# Mutational trials of a minibinder against an iron-molybdenum cofactor biosynthesis domain

A methionine, with its flexible and nonpolar side chain, sat in a loop at the binding site, among acidic residues and two tyrosines. The target was a dinitrogenase iron-molybdenum cofactor biosynthesis domain-containing protein from Eubacteriales, possibly represented here by a single domain. All structures and binding outcomes below came from computation, not experiment.

Target sequence: MLIAVTAEAPALEGAVSETYENCRYLLIVETDNASFSAYENEGVDSLTECIIEADCEAVITGSFHPDSFNKIADAMITRYNGQGCTVAEALEKMDRNTLDYIRFATPGETCGSGTGECNCGEDHD

Starting binder, 93 residues: QSLEEIAEILRRILAGNELQDIDNPDVRKAMRRFFSKHKREIIKEIGISVEKLKKMHDLMTAPIPYEELSEEDKEIAREVLRGMLKLAEREAQ

The two are predicted to dock like this:
Amino acid sequence: MLIAVTAEAPALEGAVSETYENCRYLLIVETDNASFSAYENEGVDSLTECIIEADCEAVITGSFHPDSFNKIADAMITRYNGQGCTVAEALEKMDRNTLDYIRFATPGETCGSGTGECNCGEDHD
Amino acid sequence: QSLEEIAEILRRILAGNELQDIDNPDVRKAMRRFFSKHKREIIKEIGISVEKLKKMHDLMTAPIPYEELSEEDKEIAREVLRGMLKLAEREAQ
Repeated sequence: MLIAVTAEAPALEGAVSETYENCRYLLIVETDNASFSAYENEGVDSLTECIIEADCEAVITGSFHPDSFNKIADAMITRYNGQGCTVAEALEKMDRNTLDYIRFATPGETCGSGTGECNCGEDHD
Repeated sequence: QSLEEIAEILRRILAGNELQDIDNPDVRKAMRRFFSKHKREIIKEIGISVEKLKKMHDLMTAPIPYEELSEEDKEIAREVLRGMLKLAEREAQ
């Protein structure tokens, strides 16, 4: 199966990127034979198109902007959080079902307040 | 995961006898792999809408137990699982 990983080096020992859009490399990993191809990030549109057209089962990355998150979700590609891992470590965790999902995009900027100020970080207890 | 194993899992889940198996991580992994491989066939040949398939995919990637889903979401999940079973049985032939 094909797994996309956004990374800071073109190798399995490279770190998974902290953000999807600002990664340095895209790795397309074939997990059945541990082979991979590496591509430089040439912009978020080409990055996302490459993942979708390769028909990846999942993407391992960091924070998503909402637009990128929605495009990957609409393509029914699973989103995993690999922050703090190497590519190899994240792939192992995914295979063992111990890698966390990315369930939310990073909020853009607006909270929908009528006052013009966002106060979404208030603690309820 | 053989196609016959996938079909047996789906039959048990759909019969309502093994609903907790949807929450099993290994079952979810097998269902996601089957789904990813066959999503285009499920849409075009079995006739399940893209919207329902996307909903099921979201449910499989959320850490919400099946028993906590709304009855509407459970019915969508059953419809998608029926479609997946039809395809698994066809491909096993």

The methionine was target M76. In the starting model, binder F35 and K39 from helix 2 and L53, K54 and H57 from helix 3 gathered around it. Basic binder side chains paired with target D55, D74 and D95, while binder T61 and the following loop reached toward target Y101 and R103. Each trial mutated the binder and was compared with the best design so far, called the reference.

Trial 1. The binder was changed by F35W+L53F+D58P. F35 in helix 2 and L53 in helix 3 had both rested against target M76, and D58 in helix 3 had grazed target R79. What followed was a large predicted impairment of binding, and the starting design remained the reference. The variant could not be placed reliably on the target. Two larger aromatic rings may have crowded M76, and proline, which cannot donate a backbone hydrogen bond, may have distorted helix 3. The three effects could not be separated.

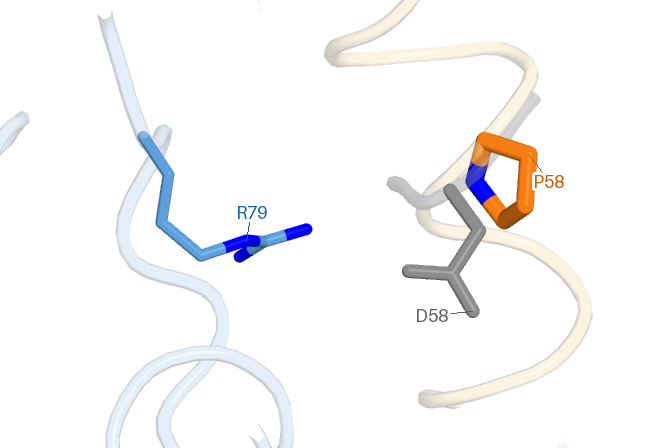
D58P near target R79, with the variant laid onto the earlier design's pose; in the close-ups the old side chain is gray, the new one orange and target residues blue. Throughout, dashed lines are the polar contacts of just the one model drawn; a bond that most other predictions lack is treated as absent in the text.

Trial 2. R33K replaced a helix 2 arginine that lay against target M1 and formed a salt bridge with target D95. In silico, the mutation left affinity about the same, and it was not kept. The lysine only brushed target M1 and E57, and binder P63 lost its packing against target R103. The salt bridge to D95 thus appeared dispensable, at least while position 33 kept its positive charge.

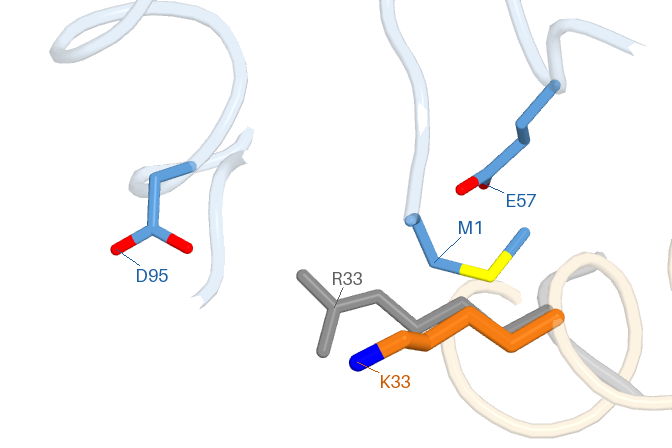
R33K with target M1, E57 and D95.

Trial 3. R28K altered a helix 2 residue that had no persistent contact with the target. With this mutation, the binder was predicted to bind better, and the variant became the reference. The lysine preserved the charge and also stayed clear of the target, so the contacts did not explain the gain.

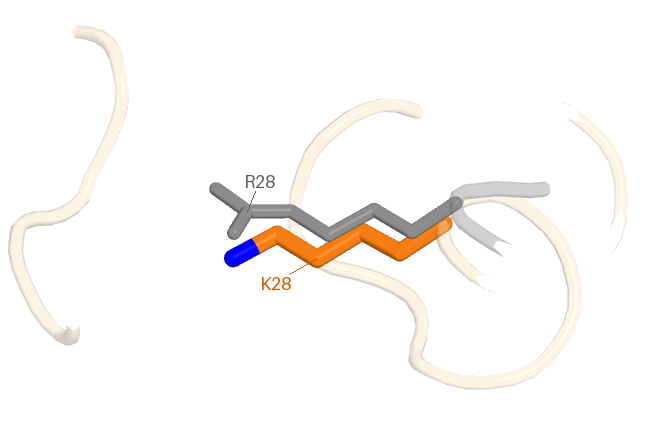
R28K, with no target residue close enough to be drawn.

Trial 4. A62E placed an acid in the loop after helix 3, where alanine had made no lasting target contact. No net effect on binding was predicted, and the reference was unchanged. The glutamate just reached target R103, while binder R32 lost its hydrogen bond to target Y80. An acid suits a neighboring arginine, but this contact may have been too slight to matter.

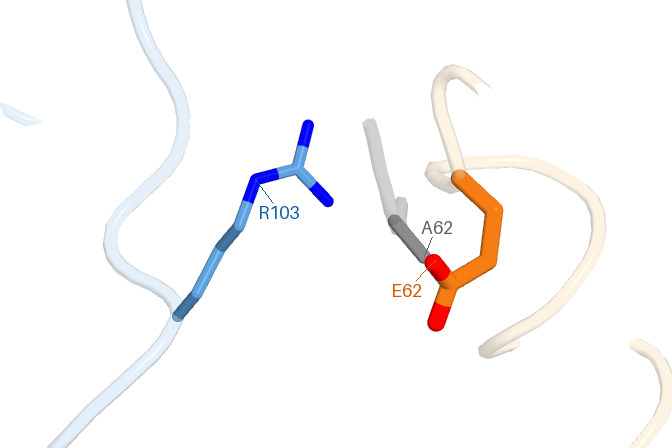
A62E with target R103.

Trial 5. R33I+L53I+D58W changed three helical positions. In the reference, R33 lay against target M1, L53 lightly touched target M76, and D58 grazed target R79. The combination was computed to lower affinity sharply and was discarded. No dependable binding pose emerged. Isoleucine branches close to the backbone and suits helices less well than arginine or leucine, and tryptophan adds considerable bulk. Any of these could have disturbed the binding face.

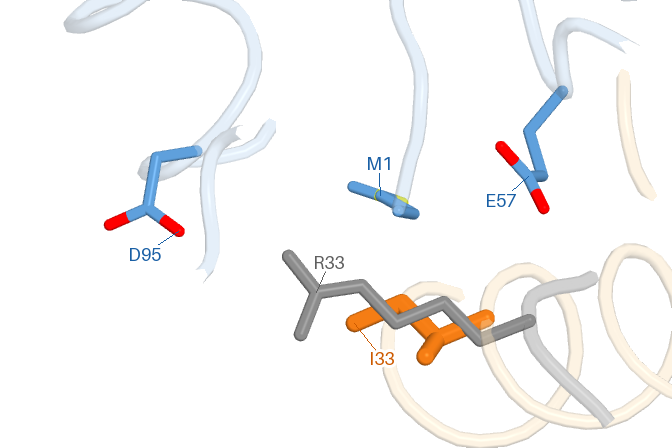
R33I with target M1, E57 and D95.

Trial 6. G16E+I42L+A62E combined two loop mutations with one at position 42 in helix 2. None of the original residues had held steady contact with the target. The binder ended up with better predicted binding, and all three mutations were carried forward. E62 now formed a salt bridge with target R103, whereas E16 and L42 stayed out of the interface. The charge pair plausibly contributed, but A62E alone had been neutral in trial 4, so the gain could not be assigned to it.

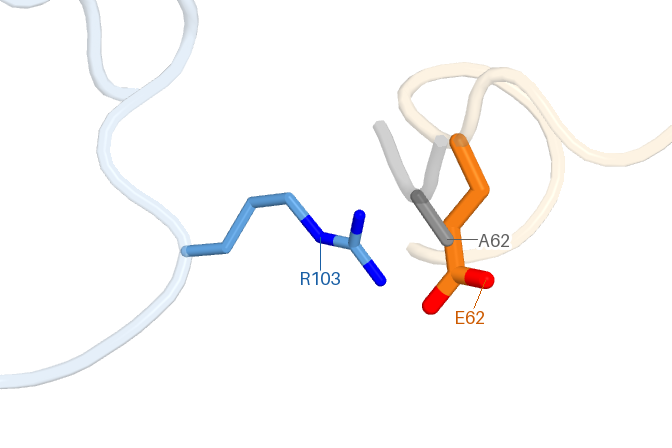
A62E with target R103.

Trial 7. The binder was changed by F35Y+S36Q+L53M. F35 and L53 had flanked target M76, and S36 in helix 2 had sat against target E57. A large impairment of binding was predicted, and the reference stood. Y35 still leaned on M76 and Q36 donated a hydrogen bond to its backbone, but M53 made only glancing contact with it. Looser nonpolar packing, an added hydroxyl or crowding by the longer glutamine could each have been responsible. The new hydrogen bond was evidently not enough to compensate.

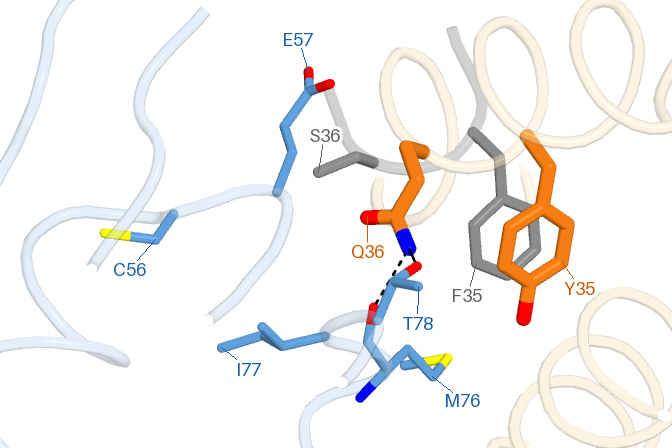
S36Q and F35Y with target C56, E57, M76, I77 and T78.

Trial 8. P63V replaced a loop proline that made only marginal contact with target R103. In silico, it raised affinity, and the variant became the reference. The valine lightly touched target F69, R79 and R103. New packing also appeared between binder E62 and target Y101, binder R33 and target E57, and binder P25 and target N97. Removing the proline ring may have let the loop settle while keeping a compact nonpolar side chain near the target.

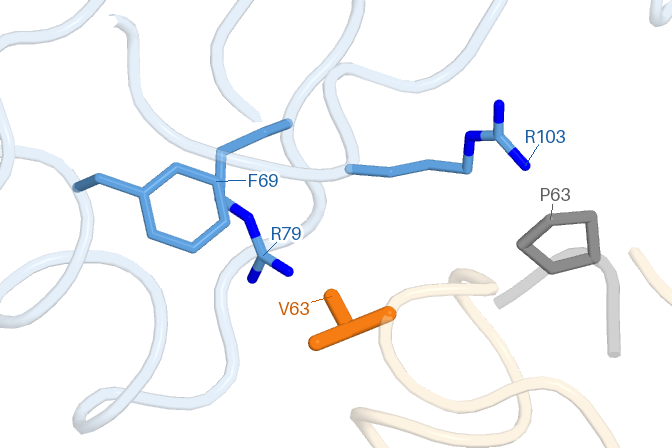
P63V with target F69, R79 and R103, with the old binder laid onto the new pose.

Trial 9. D26G removed a side chain early in helix 2 that had hydrogen-bonded to target N97. The binder was expected to bind about as well as before, and the mutation was not retained. The glycine made no sustained target contact, but binder R32 gained a hydrogen bond to N97. One polar partner may simply have stood in for another.

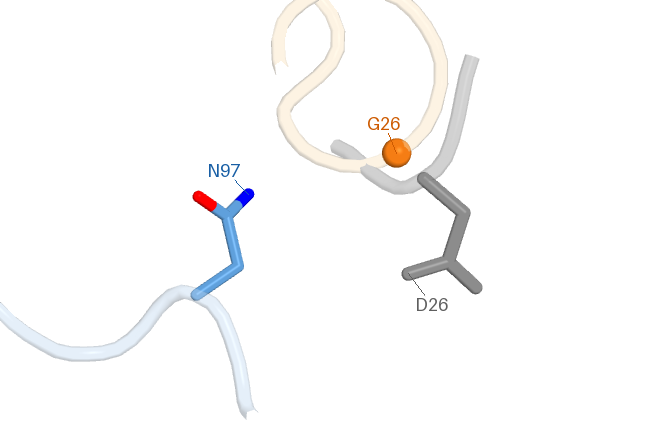
D26G with target N97.

Trial 10. V63G removed the loop side chain that had brushed target F69, R79 and R103. The predicted consequence was impaired binding, so V63 was kept. The glycine only skimmed target Y101. Binder R32 lost its hydrogen bonds to target Y80 and Y101, and binder R33 traded its packing against target E57 for a salt bridge with target D32. Taken with trial 8, this suggested that the loop was better served by valine than by either constrained proline or highly flexible glycine.

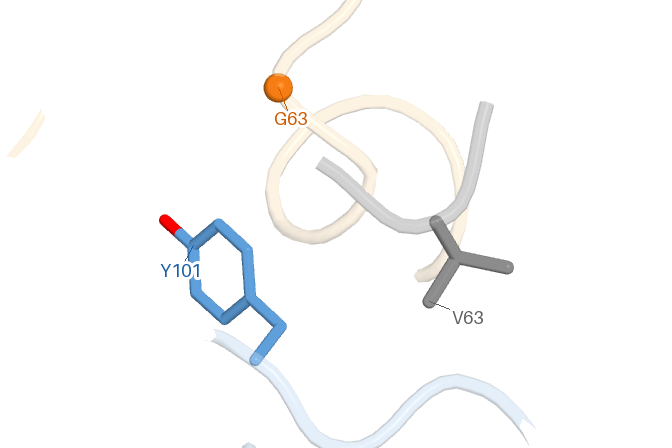
V63G with target Y101, with the old binder laid onto the new pose.

Trial 11. E62W replaced the loop glutamate, which lay against target Y101 and R103. The mutation was computed to lower affinity and was dropped. The tryptophan packed against R103 but no longer against Y101, and binder R33 lost its packing against target E57. An aromatic ring can stack on an arginine, but here that apparently did not make up for the loss of a flexible side chain of opposite charge.

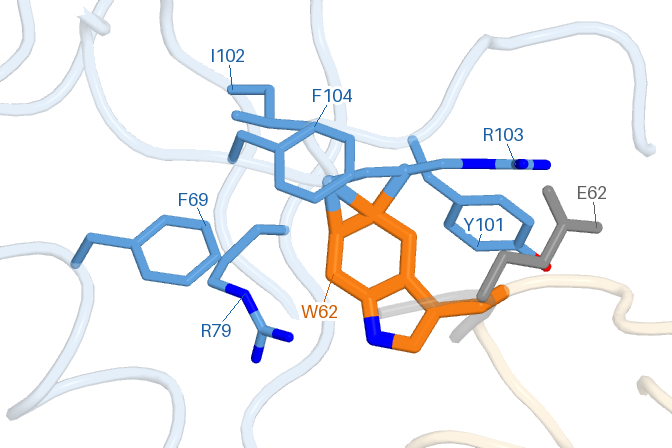
E62W with target F69, R79, Y101, I102, R103 and F104.

Trial 12. E62L put a smaller nonpolar residue in place of the same glutamate beside target Y101 and R103. The binder ended up with weaker predicted binding, and E62 was retained. The leucine scarcely reached R103, and packing against target T78 passed from binder T61 to binder H57. Both uncharged replacements had given up Y101 and could not offset the charge of R103, which suggested that glutamate offered a useful combination of shape and charge in this background.

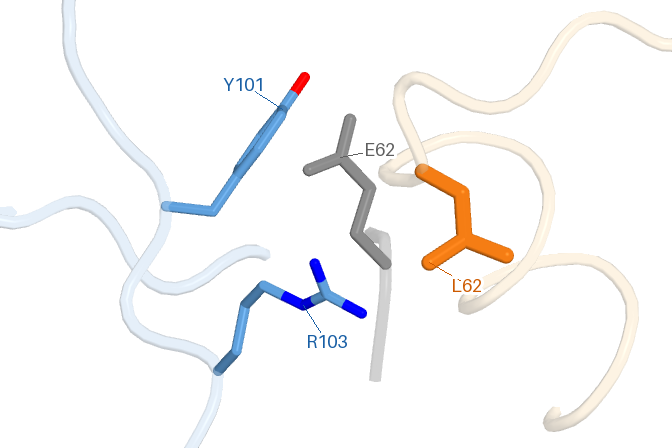
E62L with target Y101 and R103.

Trial 13. The binder was changed by F35H+K54M+H57D. All three original residues had packed against target M76. K54 had also lain against target D74 and formed a salt bridge with it, and H57 had touched target I77 and hydrogen-bonded to target T78 and the M76 backbone. Binding was predicted to be greatly impaired, and the variant was rejected. It had no reliable pose. The mutations made the surroundings of M76 more polar, removed the partner of D74 and brought a negative charge to an already acidic site. Each was a plausible cause, but none was tested alone.

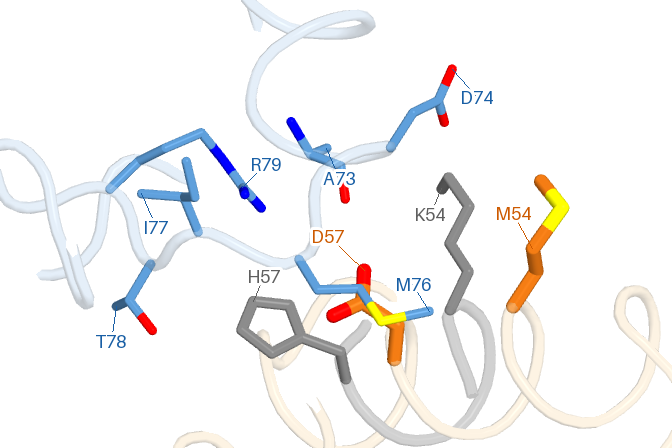
H57D and K54M with target A73, D74, M76, I77, T78 and R79.

Trial 14. P25V replaced a proline at the start of helix 2 that rested against target N97. In silico, affinity was essentially unaltered, and the reference was kept. The valine packed against N97 in turn, so either compact side chain seemed adequate there. Binder K39 lost its salt bridge with target D55 without an evident net cost.

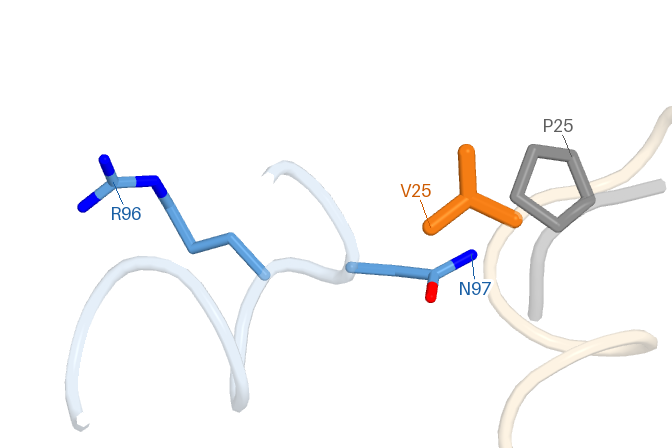
P25V with target R96 and N97.

Trial 15. D23K+H38Y+K55L changed one residue each in a loop, helix 2 and helix 3, none of them in steady contact with the target. The binder was predicted to bind better, and this variant became the reference. The new side chains also stayed off the target. Binder R32, however, gained packing against target E57 and T78 and a salt bridge with E57, while losing its hydrogen bond to target Y101. Binder P25 no longer packed against target N97. An indirect repositioning of R32 may have helped, but the contacts did not show which mutation caused it.

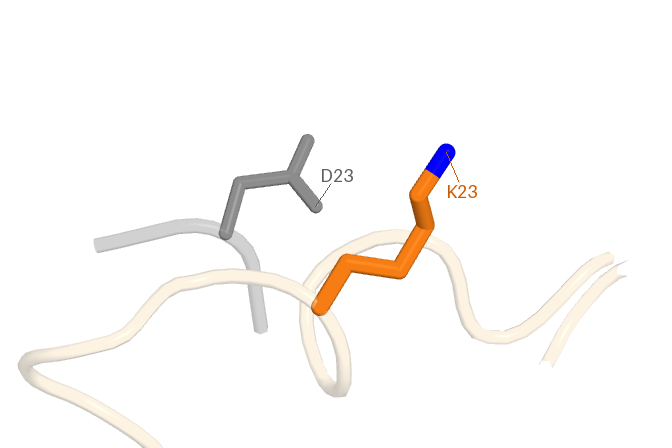
D23K, with no target residue close enough to be drawn.

Trial 16. T61A shortened a helix 3 residue that packed against target T78 and Y101 and hydrogen-bonded to target R79. A large impairment of binding was predicted, and T61 was kept. The alanine made only faint contact with those three residues. Binder H57 gained packing against T78, while binder K29 lost its packing against target N97. Threonine probably suited this spot because it supplied both a methyl group for close packing and a hydroxyl for hydrogen bonding.

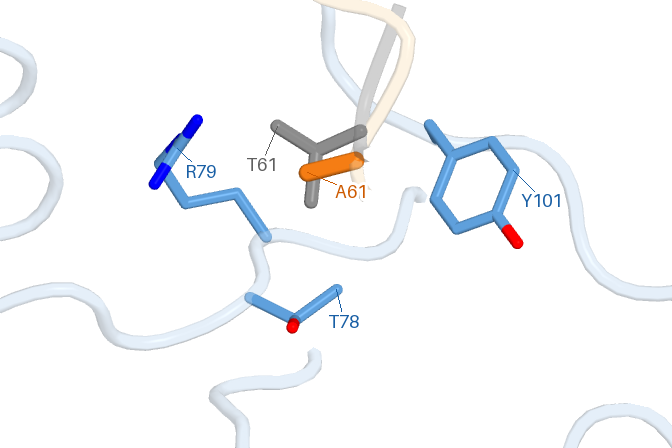
T61A with target T78, R79 and Y101.

The best design overall came from trial 15 and carried G16E+D23K+R28K+H38Y+I42L+K55L+A62E+P63V. Its interface was modelled with confidence, and its predicted binding was far better than that of the starting design.

Final binder: QSLEEIAEILRRILAENELQDIKNPDVKKAMRRFFSKYKRELIKEIGISVEKLKLMHDLMTEVIPYEELSEEDKEIAREVLRGMLKLAEREAQ

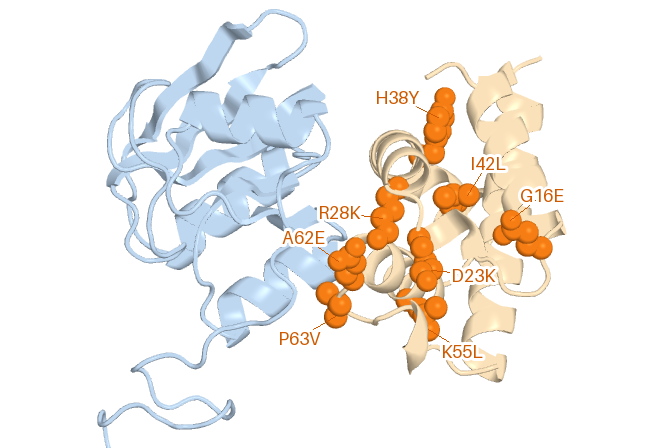
The whole final complex, with the target pale blue, the binder pale orange and side chains that differ from the start as orange spheres.

The predictions favored a binder that enclosed target M76 with F35, L53 and H57, the histidine also hydrogen-bonding to the M76 backbone and target T78. Every variant that altered this group fared far worse, although each carried several mutations, so the evidence applied to the group rather than to any one member. The clearest single preference was for threonine at binder position 61, against target T78, R79 and Y101. In the adjoining loop, the predictions favored glutamate at 62, opposite target R103, and valine at 63.

The favored design also met the target's acids with basic side chains: binder R32 at target E57, K39 and R40 at target D55, and K54 at target D74. Binder positions 25, 26 and 33 tolerated the single mutations tried, and some predicted gains arose away from the interface for reasons the contacts left unclear. The predictions argued against alanine at 61, tryptophan or leucine at 62, and glycine at 63. Less specifically, they disfavored combinations that put proline into helix 3 or added bulk, polarity or negative charge around target M76.